Student: This site poses a mixed chemical problem: greasy side chains sit close to acidic ones, beside a strand whose backbone can also hydrogen-bond. How does one binder satisfy all of that? The target is the Cdc6 C-terminal domain-containing protein from Candidatus Lokiarchaeota archaeon, possibly one domain of a longer chain, and the binder is a nanobody. Residues are numbered sequentially along each chain shown, not by an antibody scheme.
Target sequence: MPLQAQLTLLAIYLMSKYSNENFITSGDIYDIHLELTKKLTGVKELTKRRISDYINELTLAGIITANTRSMGHYGRTKIITLDVDIKLIERTLSQIKRFKMSDILNHKPIILQNNKVKVRNNVFKKLL
Starting binder sequence: QVQLVESGGGLVQPGGSLRLSCAASRSIAGAYYTGWYRQAPGKERESVASHLTGHPPKYADSVKGRFTISRDNAKNTVYLQMNSLKPEDTAVYYCTTASPSEPENSWGQGTQVTVSS

Predicted complex (target, then binder):
Amino acid sequence: MPLQAQLTLLAIYLMSKYSNENFITSGDIYDIHLELTKKLTGVKELTKRRISDYINELTLAGIITANTRSMGHYGRTKIITLDVDIKLIERTLSQIKRFKMSDILNHKPIILQNNKVKVRNNVFKKLL
Amino acid sequence: QVQLVESGGGLVQPGGSLRLSCAASRSIAGAYYTGWYRQAPGKERESVASHLTGHPPKYADSVKGRFTISRDNAKNTVYLQMNSLKPEDTAVYYCTTASPSEPENSWGQGTQVTVSS
Repeated sequence: MPLQAQLTLLAIYLMSKYSNENFITSGDIYDIHLELTKKLTGVKELTKRRISDYINELTLAGIITANTRSMGHYGRTKIITLDVDIKLIERTLSQIKRFKMSDILNHKPIILQNNKVKVRNNVFKKLL
Repeated sequence: QVQLVESGGGLVQPGGSLRLSCAASRSIAGAYYTGWYRQAPGKERESVASHLTGHPPKYADSVKGRFTISRDNAKNTVYLQMNSLKPEDTAVYYCTTASPSEPENSWGQGTQVTVSS
């Protein structure tokens, strides 16, 4: 598996591990990819199209299901769910030698750490 | 598919407020997307408010700061609060939802909003 495919899988893993939702968007994966390019030395920033291609590869590998939906101002977005146990993904990612994976696998996505992200998950169940 | 029924439309003066409701026939707790569209006579339907669970809502530029999307899962209802209404807000308003268990988005039949002096 090429490095960028492994990092796309890492983004899916981190979002699945720390999100309160049972699904992930392709936009979430792109945002985590940008975080990882800042955190990891020598990682090239990909376009959204290139990230989408890796999502398709992971779908073909039977790791995820990705379905496209029209969602208003979010546009046409892939909705991603895991088809394998998250611990299998974690074990696979732990074998990457290029980086110290023990720290990286515990990285909480920045989009989930601030009050806006947590308020976002709850705010639109009730009025602010 | 869940059935959606909009209500709360009507005639209002410019600067007035309305709250639209969208009642669902089944639980919407699993819906990851809720949205409001509008269509004025002779115009294409346009998205005015969108909410993807876990994300900030998004709005059309023409309604930002005036409209607020929300929902109440216990009441199976989606809302659109419309403040500072203008004549150009006159349209039929439709709600929509999406969930993992349904193959396509659900749509309501619409409610008329008319903003006139």

Tutor: The structures are computed, and every verdict on binding is likewise a prediction drawn from a modelled interface, not a measurement. On the target, Phe23, Met71 and Ile79 form the greasy part, Glu21, Asp28 and Asp31 the acidic part, and Gly72 to Tyr74 the strand. The starting binder meets them mainly through CDR1 and CDR2.

Student: What's the verdict on Y32G/S50T/P56V/Y59W?

Tutor: Unfavourable, with much weaker binding predicted, so the starting design remains the best design so far. In it, binder Tyr32 in CDR1 covers target Phe23, Met71 and Ile79. In CDR2, Ser50 hydrogen-bonds to the backbone of His73, Pro56 makes a backbone hydrogen bond to Tyr74, and Tyr59 only grazes His73. The variant can't be placed reliably, so its new contacts are unknown. Glycine has no side chain to cover the greasy patch, which may contribute, but four mutations came together.

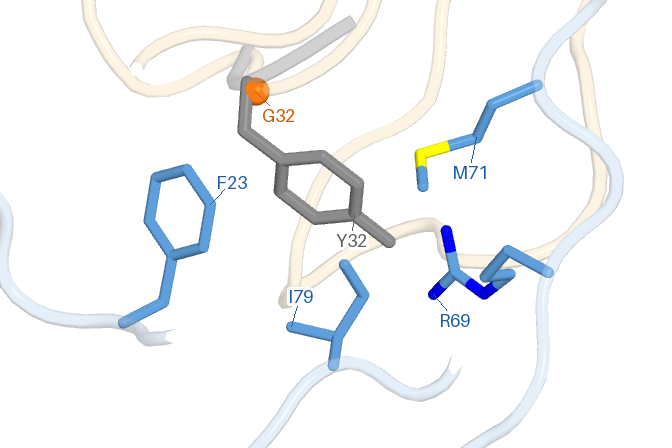
Y32G, with the old side chain gray, the new one orange and target residues Phe23, Arg69, Met71 and Ile79 blue, the variant laid onto the earlier pose. Throughout, dashed lines are the polar contacts of just the one model drawn; the text counts only contacts that most of the models share.

Student: Could you check whether Y32L/G54T gives the target a stronger partner than the best design so far?

Tutor: No, an equivalent one is predicted, and the starting design stays in place. Leu32 still covers Phe23, Met71 and Ile79, probably because it is nonpolar and large enough to do so. In CDR2, residue 54 moves from the edge of Glu21 to the edge of Lys116. The pose shifts a little, and framework Tyr37 gains a side-chain hydrogen bond to the backbone of Gly72.

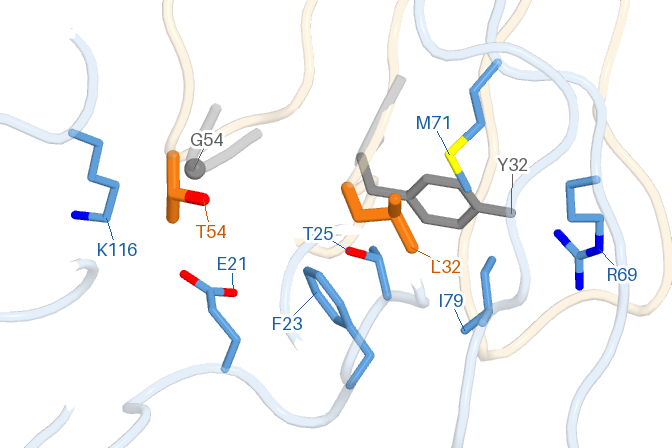
Y32L and G54T near target residues Glu21, Phe23, Met71, Ile79 and Lys116.

Student: After H51I, does the binder attach to the target better than before?

Tutor: No, it is predicted to attach less well, and the starting design is kept. His51 in CDR2 only brushes target Tyr74, and the isoleucine variant has no dependable modelled position. The contacts don't explain the loss.

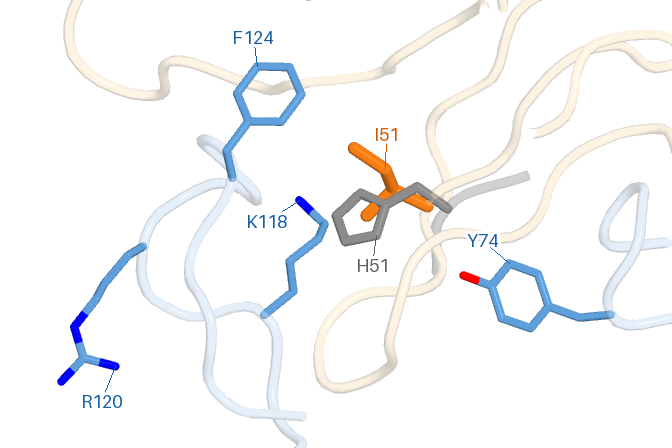
H51I near target residues Tyr74, Lys118, Arg120 and Phe124.

Student: Evaluate how L52F/G54E/P57F/P103Q affects this binder compared with the best design so far.

Tutor: It probably underperforms by a wide margin, so nothing is carried forward. Leu52 in CDR2 lies against Phe23, Met71 and Tyr74, and its backbone hydrogen-bonds to Tyr74. Gly54 sits at the edge of Glu21, Pro57 at the edge of Tyr74, and Pro103 in CDR3 near Arg69. No trustworthy contacts are available for the variant. One possible factor is that G54E brings a negative charge towards the negative Glu21, but the step can't separate the four mutations.

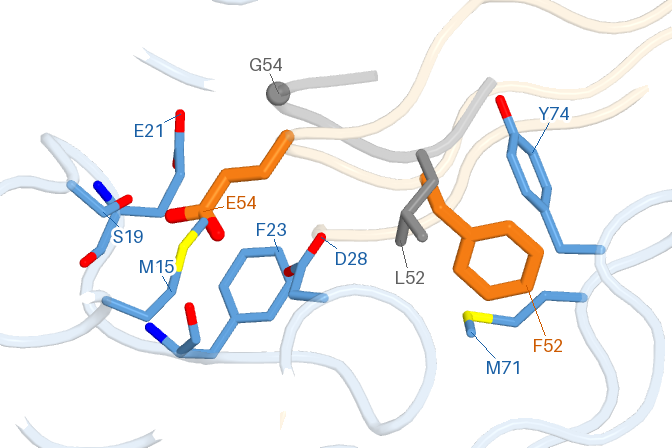
L52F and G54E near target residues Glu21, Phe23, Asp28, Met71 and Tyr74, the variant laid onto the earlier pose.

Student: What's the verdict on H51L/T53H/H55E/K58F?

Tutor: Unfavourable, with far weaker binding predicted; the starting design still leads. All four positions are in CDR2. His55 hydrogen-bonds to Asp28 and rests on Tyr74, Thr53 touches Glu21, Lys58 lies along His73 and Tyr74, and His51 barely reaches Tyr74. The variant's own contacts are too uncertain to read. H55E would set a negative charge against Asp28, a plausible part of the problem, though not one this group of mutations isolates.

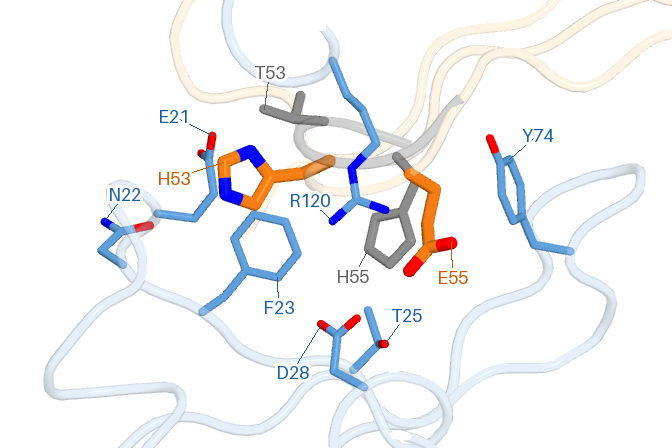
H55E and T53H near target residues Glu21, Phe23, Asp28 and Tyr74, the variant laid onto the earlier pose.

Student: Does Y32F/L52S/P56D/Y59T give the target a stronger partner than the best design so far?

Tutor: No, a much weaker one is predicted, and the best design so far is unchanged. Before the change, Tyr32 and Leu52 both cover Phe23 and Met71, Pro56 holds Tyr74 through its backbone, and Tyr59 skims His73. Afterwards, the model gives no pose worth interpreting. Replacing Leu52 with small, polar serine probably gives up greasy contact, but the other three mutations may matter as well.

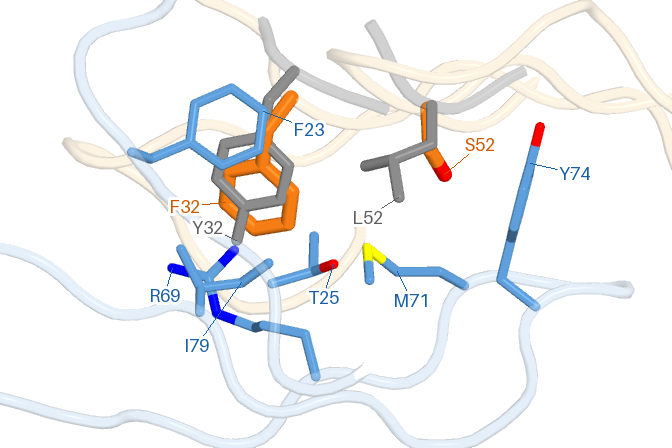
Y32F and L52S near target residues Phe23, Met71, Tyr74 and Ile79, the variant laid onto the earlier pose.

Student: With Y33R alone, does the binder attach better than before?

Tutor: No, it is predicted to attach far less well, and the starting design stands. Tyr33 in CDR1 sets its ring against Met71, while its side chain hydrogen-bonds to the backbone of Gly72. The arginine's contacts can't be modelled with confidence. Here a single mutation carries the whole loss: a charged chain is probably a poor substitute for an aromatic ring beside nonpolar methionine.

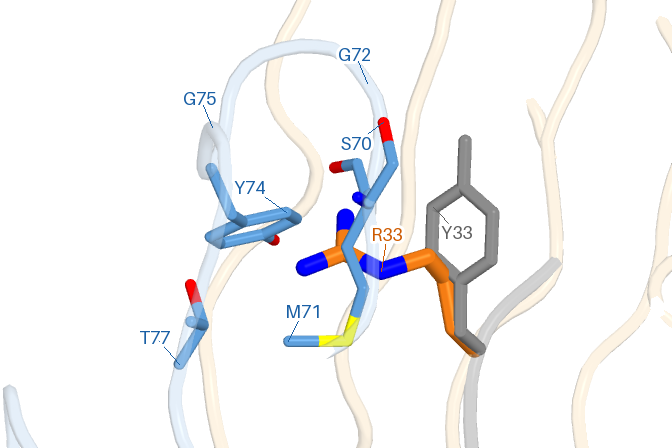
Y33R near target residues Ser70, Met71, Gly72 and Tyr74, the variant laid onto the earlier pose.

Student: Evaluate how P57E affects this binder compared with the best design so far.

Tutor: It probably underperforms badly, so Pro57 is retained. This CDR2 proline makes only slight contact with Tyr74, and no reliable position is predicted for the glutamate. So light a contact doesn't account for so large a drop. Still, the mutation stands alone, so the predicted penalty belongs to it.

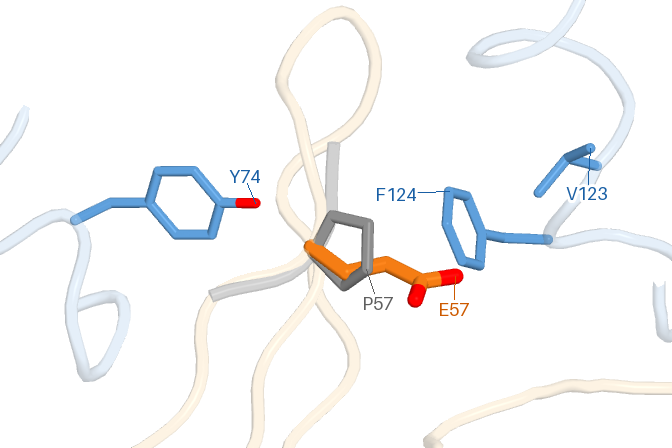
P57E near target residues Tyr74, Val123 and Phe124, the variant laid onto the earlier pose.

Student: Moving to CDR3, what's the verdict on P100L?

Tutor: Favourable: binding is predicted to improve, and P100L becomes the best design so far. Pro100 has no lasting contact with the target, whereas Leu100 lies against Asn22 and Thr81. Leucine's longer nonpolar side chain probably covers surface that proline leaves open.

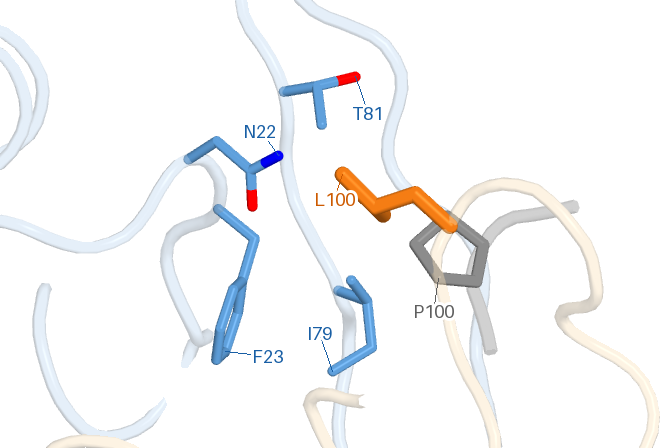
P100L near target residues Asn22, Phe23, Ile79 and Thr81.

Student: Starting from that design, does L52F/G54R/H55Y/L100P make a stronger partner?

Tutor: No, a weaker one is predicted, and the design with Leu100 is kept. Phe52 touches more of the greasy patch than Leu52 did, including Phe23, Met71 and Ile79, and keeps the backbone hydrogen bond to Tyr74. Arg54 forms salt bridges with Glu21 and Asp28. However, Tyr55 loses His55's hydrogen bond to Asp28, and Pro100 trades Thr81 for Phe23 while staying on Asn22. Those changes may outweigh the gains, but the mutations can't be judged separately.

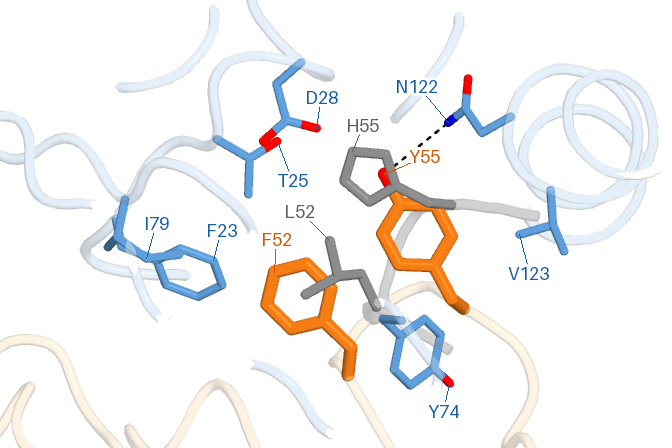
L52F and H55Y near target residues Phe23, Asp28, Tyr74, Ile79 and Val123.

Student: After S50N/P57D, does the binder attach better than before?

Tutor: No, much less well, according to the prediction, so the Leu100 design remains the reference. Ser50's side chain hydrogen-bonds to the backbone of His73 and touches Tyr74; Pro57 only grazes Tyr74 and Lys126. The replacements have no dependable pose. Asparagine is bulkier than serine and may fit poorly there, but P57D came with it.

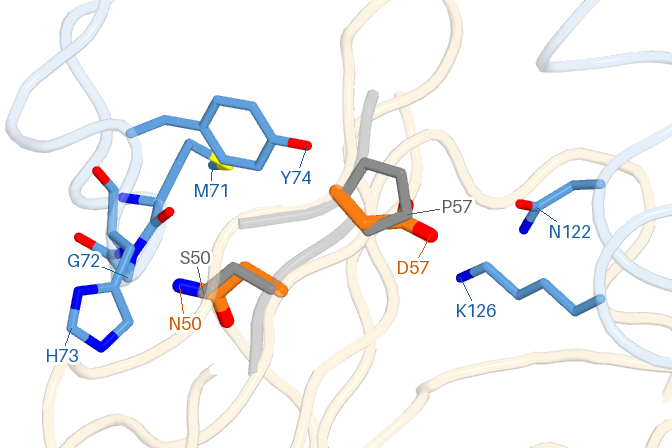
S50N and P57D near target residues Gly72, His73, Tyr74 and Lys126, the variant laid onto the earlier pose.

Student: Evaluate L100Q against the best design so far.

Tutor: It probably underperforms, and Leu100 stays. Gln100 hydrogen-bonds to both the side chain and the backbone of Asn22, but the contact with Thr81 disappears. The new polar bonds apparently don't repay the lost nonpolar cover.

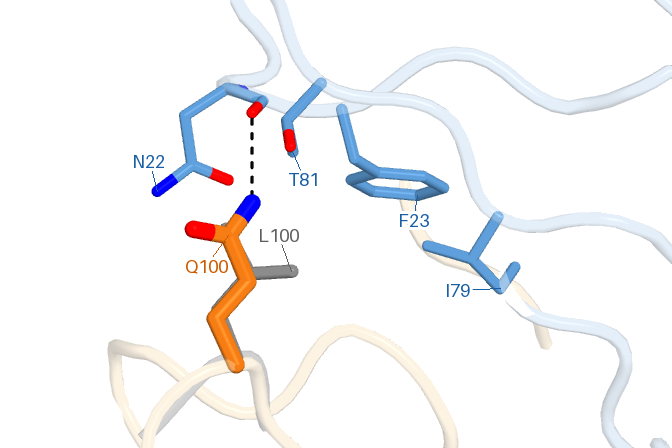
L100Q near target residues Asn22, Phe23, Ile79 and Thr81.

Student: And the verdict on L100I, which stays nonpolar?

Tutor: Unfavourable, with weaker binding predicted, so leucine is kept again. Ile100 comes near Asn22, Phe23, Ile79 and Thr81 but touches each only lightly. Isoleucine is the same size as leucine but branches differently, so shape probably matters here as well as greasiness.

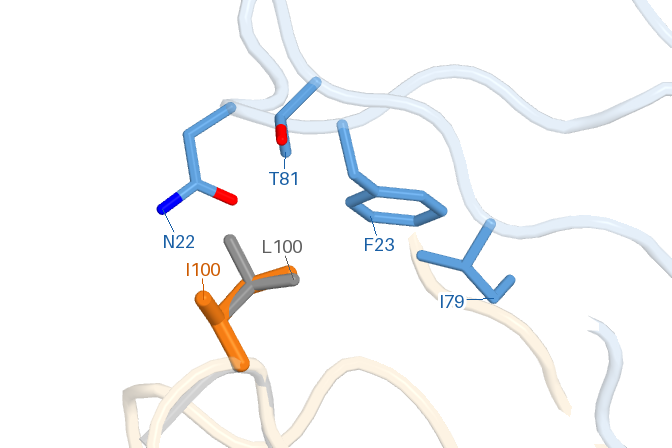
L100I near target residues Asn22, Phe23, Ile79 and Thr81.

Student: Does L52M/P57G/K58T/Y59I give the target a stronger partner?

Tutor: No, a far weaker one is predicted, and the Leu100 design is untouched. The binder settles in a different pose. Met52 leaves Tyr74 for Lys38 and Ile110, Thr58 loses Lys58's contacts with His73 and Tyr74, and residues 57 and 59 no longer make lasting contact. The original CDR2 footprint is lost, though which mutation displaces it is unclear.

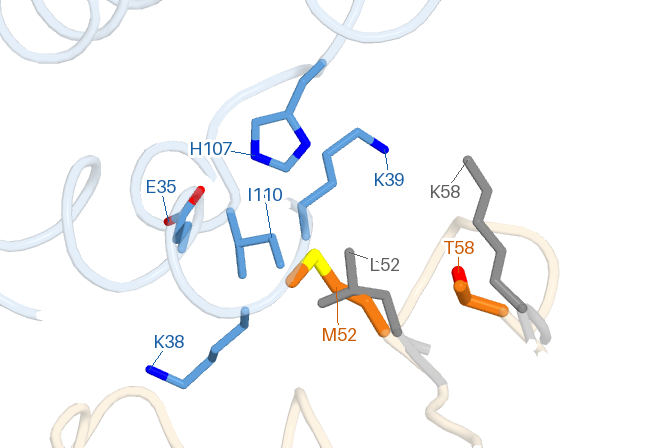
L52M and K58T near target residues Glu35, Lys38, Lys39, His107 and Ile110, with the old binder laid onto the new pose.

Student: After T53S/Y59W, does the binder attach better than before?

Tutor: Yes, it is predicted to attach better, and this pair is carried forward. Ser53 keeps the hydrogen bond that Thr53 made to Glu21 and also touches Phe23. Trp59, like Tyr59, only skims His73. The visible gain is at residue 53, but the two mutations came together, so neither can claim the improvement.

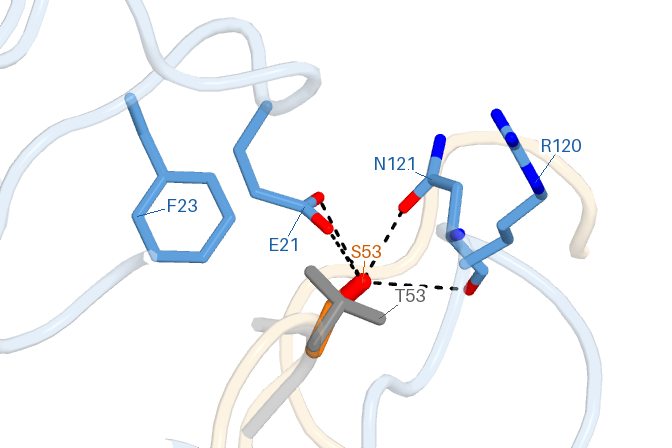
T53S near target residues Glu21, Phe23, Arg120 and Asn121.

Student: Evaluate S99A, in CDR3, against that new reference.

Tutor: It probably matches the reference, so Ser99 is retained. Ser99 has no lasting contact, and Ala99 merely approaches Arg69. The pose shifts: Asn105's side chain gains a hydrogen bond to the backbone of Ser70, while Ser47 loses its side-chain bond to His73. These changes may roughly cancel.

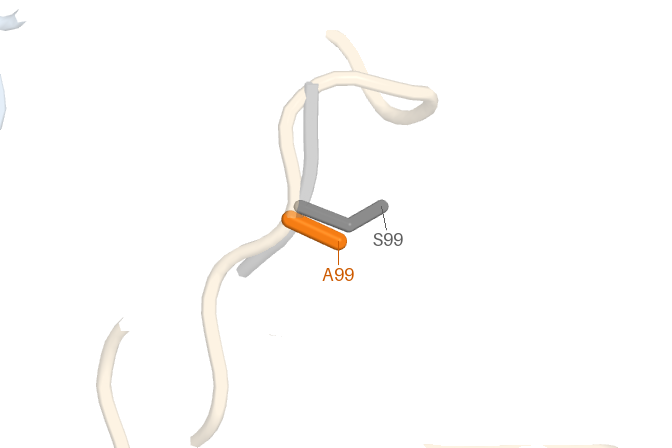
S99A, with no target residue close enough to be drawn.

Student: What's the verdict on I28N/A29S/S53T/G54R?

Tutor: Unfavourable, with weaker binding predicted; the T53S/Y59W design remains best. Residues 28 and 29 in CDR1 make no steady contact before or after. Thr53 stays on Phe23 but drops the hydrogen bond to Glu21, and Leu52 moves off Phe23. Arg54 gains salt bridges with Glu21 and Asp28 and a side-chain hydrogen bond to the backbone of Phe23. The contacts alone don't explain why the result is worse.

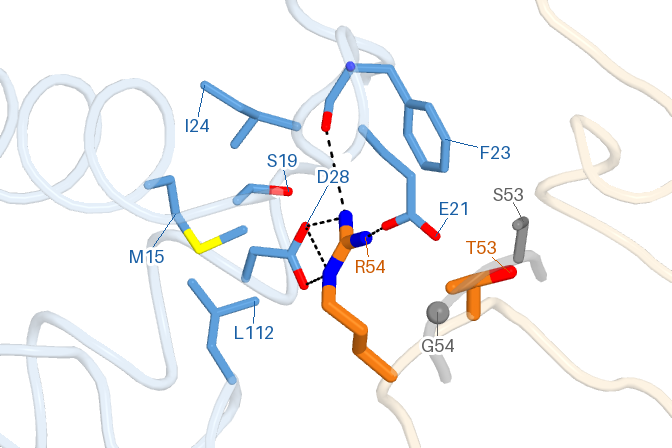
G54R and S53T near target residues Met15, Glu21, Phe23, Asp28 and Leu112.

Student: Does G30R/Y32R/S53T/G54L make a stronger partner than the best design so far?

Tutor: Yes, a stronger partner is predicted, and all four mutations are carried forward. Arg32 gives up Tyr32's contacts with Met71 and Ile79, stays on Phe23, hydrogen-bonds to its backbone, and forms salt bridges with Glu21 and Asp28. Arg30 reaches Asn22, and Leu54 rests on Leu112. His55 adds a hydrogen bond to Asp31, while Thr53 barely meets Glu21. Positive arginine beside two acids is a likely contributor, but the step doesn't isolate it.

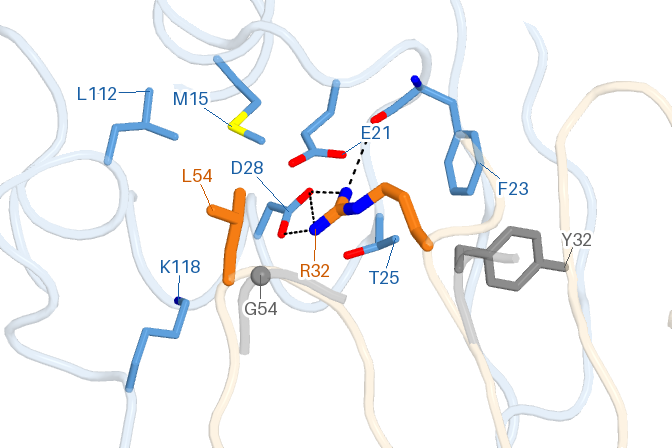
Y32R and G54L near target residues Met15, Glu21, Phe23, Asp28 and Leu112.

Student: So which design finishes best, and how does it differ from the start?

Tutor: That last one, predicted to bind far better than the starting design. It carries G30R, Y32R, G54L, Y59W and P100L; residue 53 is back to its original threonine.
Final binder sequence: QVQLVESGGGLVQPGGSLRLSCAASRSIARARYTGWYRQAPGKERESVASHLTLHPPKWADSVKGRFTISRDNAKNTVYLQMNSLKPEDTAVYYCTTASLSEPENSWGQGTQVTVSS

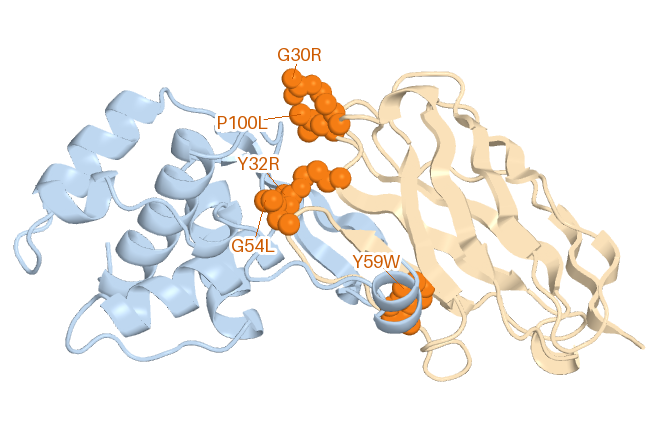
The whole final complex, with the target pale blue, the binder pale orange and the side chains that differ from the start shown as orange spheres.

Student: What, then, does this target want from a binder?

Tutor: The predictions favor a tyrosine at 33, for Met71 and the backbone of Gly72; arginine there is heavily penalized on its own. They favor leucine at 100, where glutamine, isoleucine and the original proline all fare worse in direct comparisons. They also favor leaving Pro57 and His51 alone, although their contacts don't show why.

Other lessons are less certain because mutations were grouped. Position 32 tolerates a nonpolar leucine, and arginine there suits Glu21 and Asp28 in the best design. Arginine at 54 reaches the same acids, but only in weaker variants, so a salt bridge is no guarantee; leucine at 54 appears in the best design. Small Ser50, nonpolar Leu52, His55 and Lys58 hold the CDR2 footprint around His73, Tyr74 and the acids, and every group that altered any of them fared worse. Avoid adding negative charge at 54 or 55, close to Glu21 and Asp28: both attempts sit in groups predicted to be much weaker.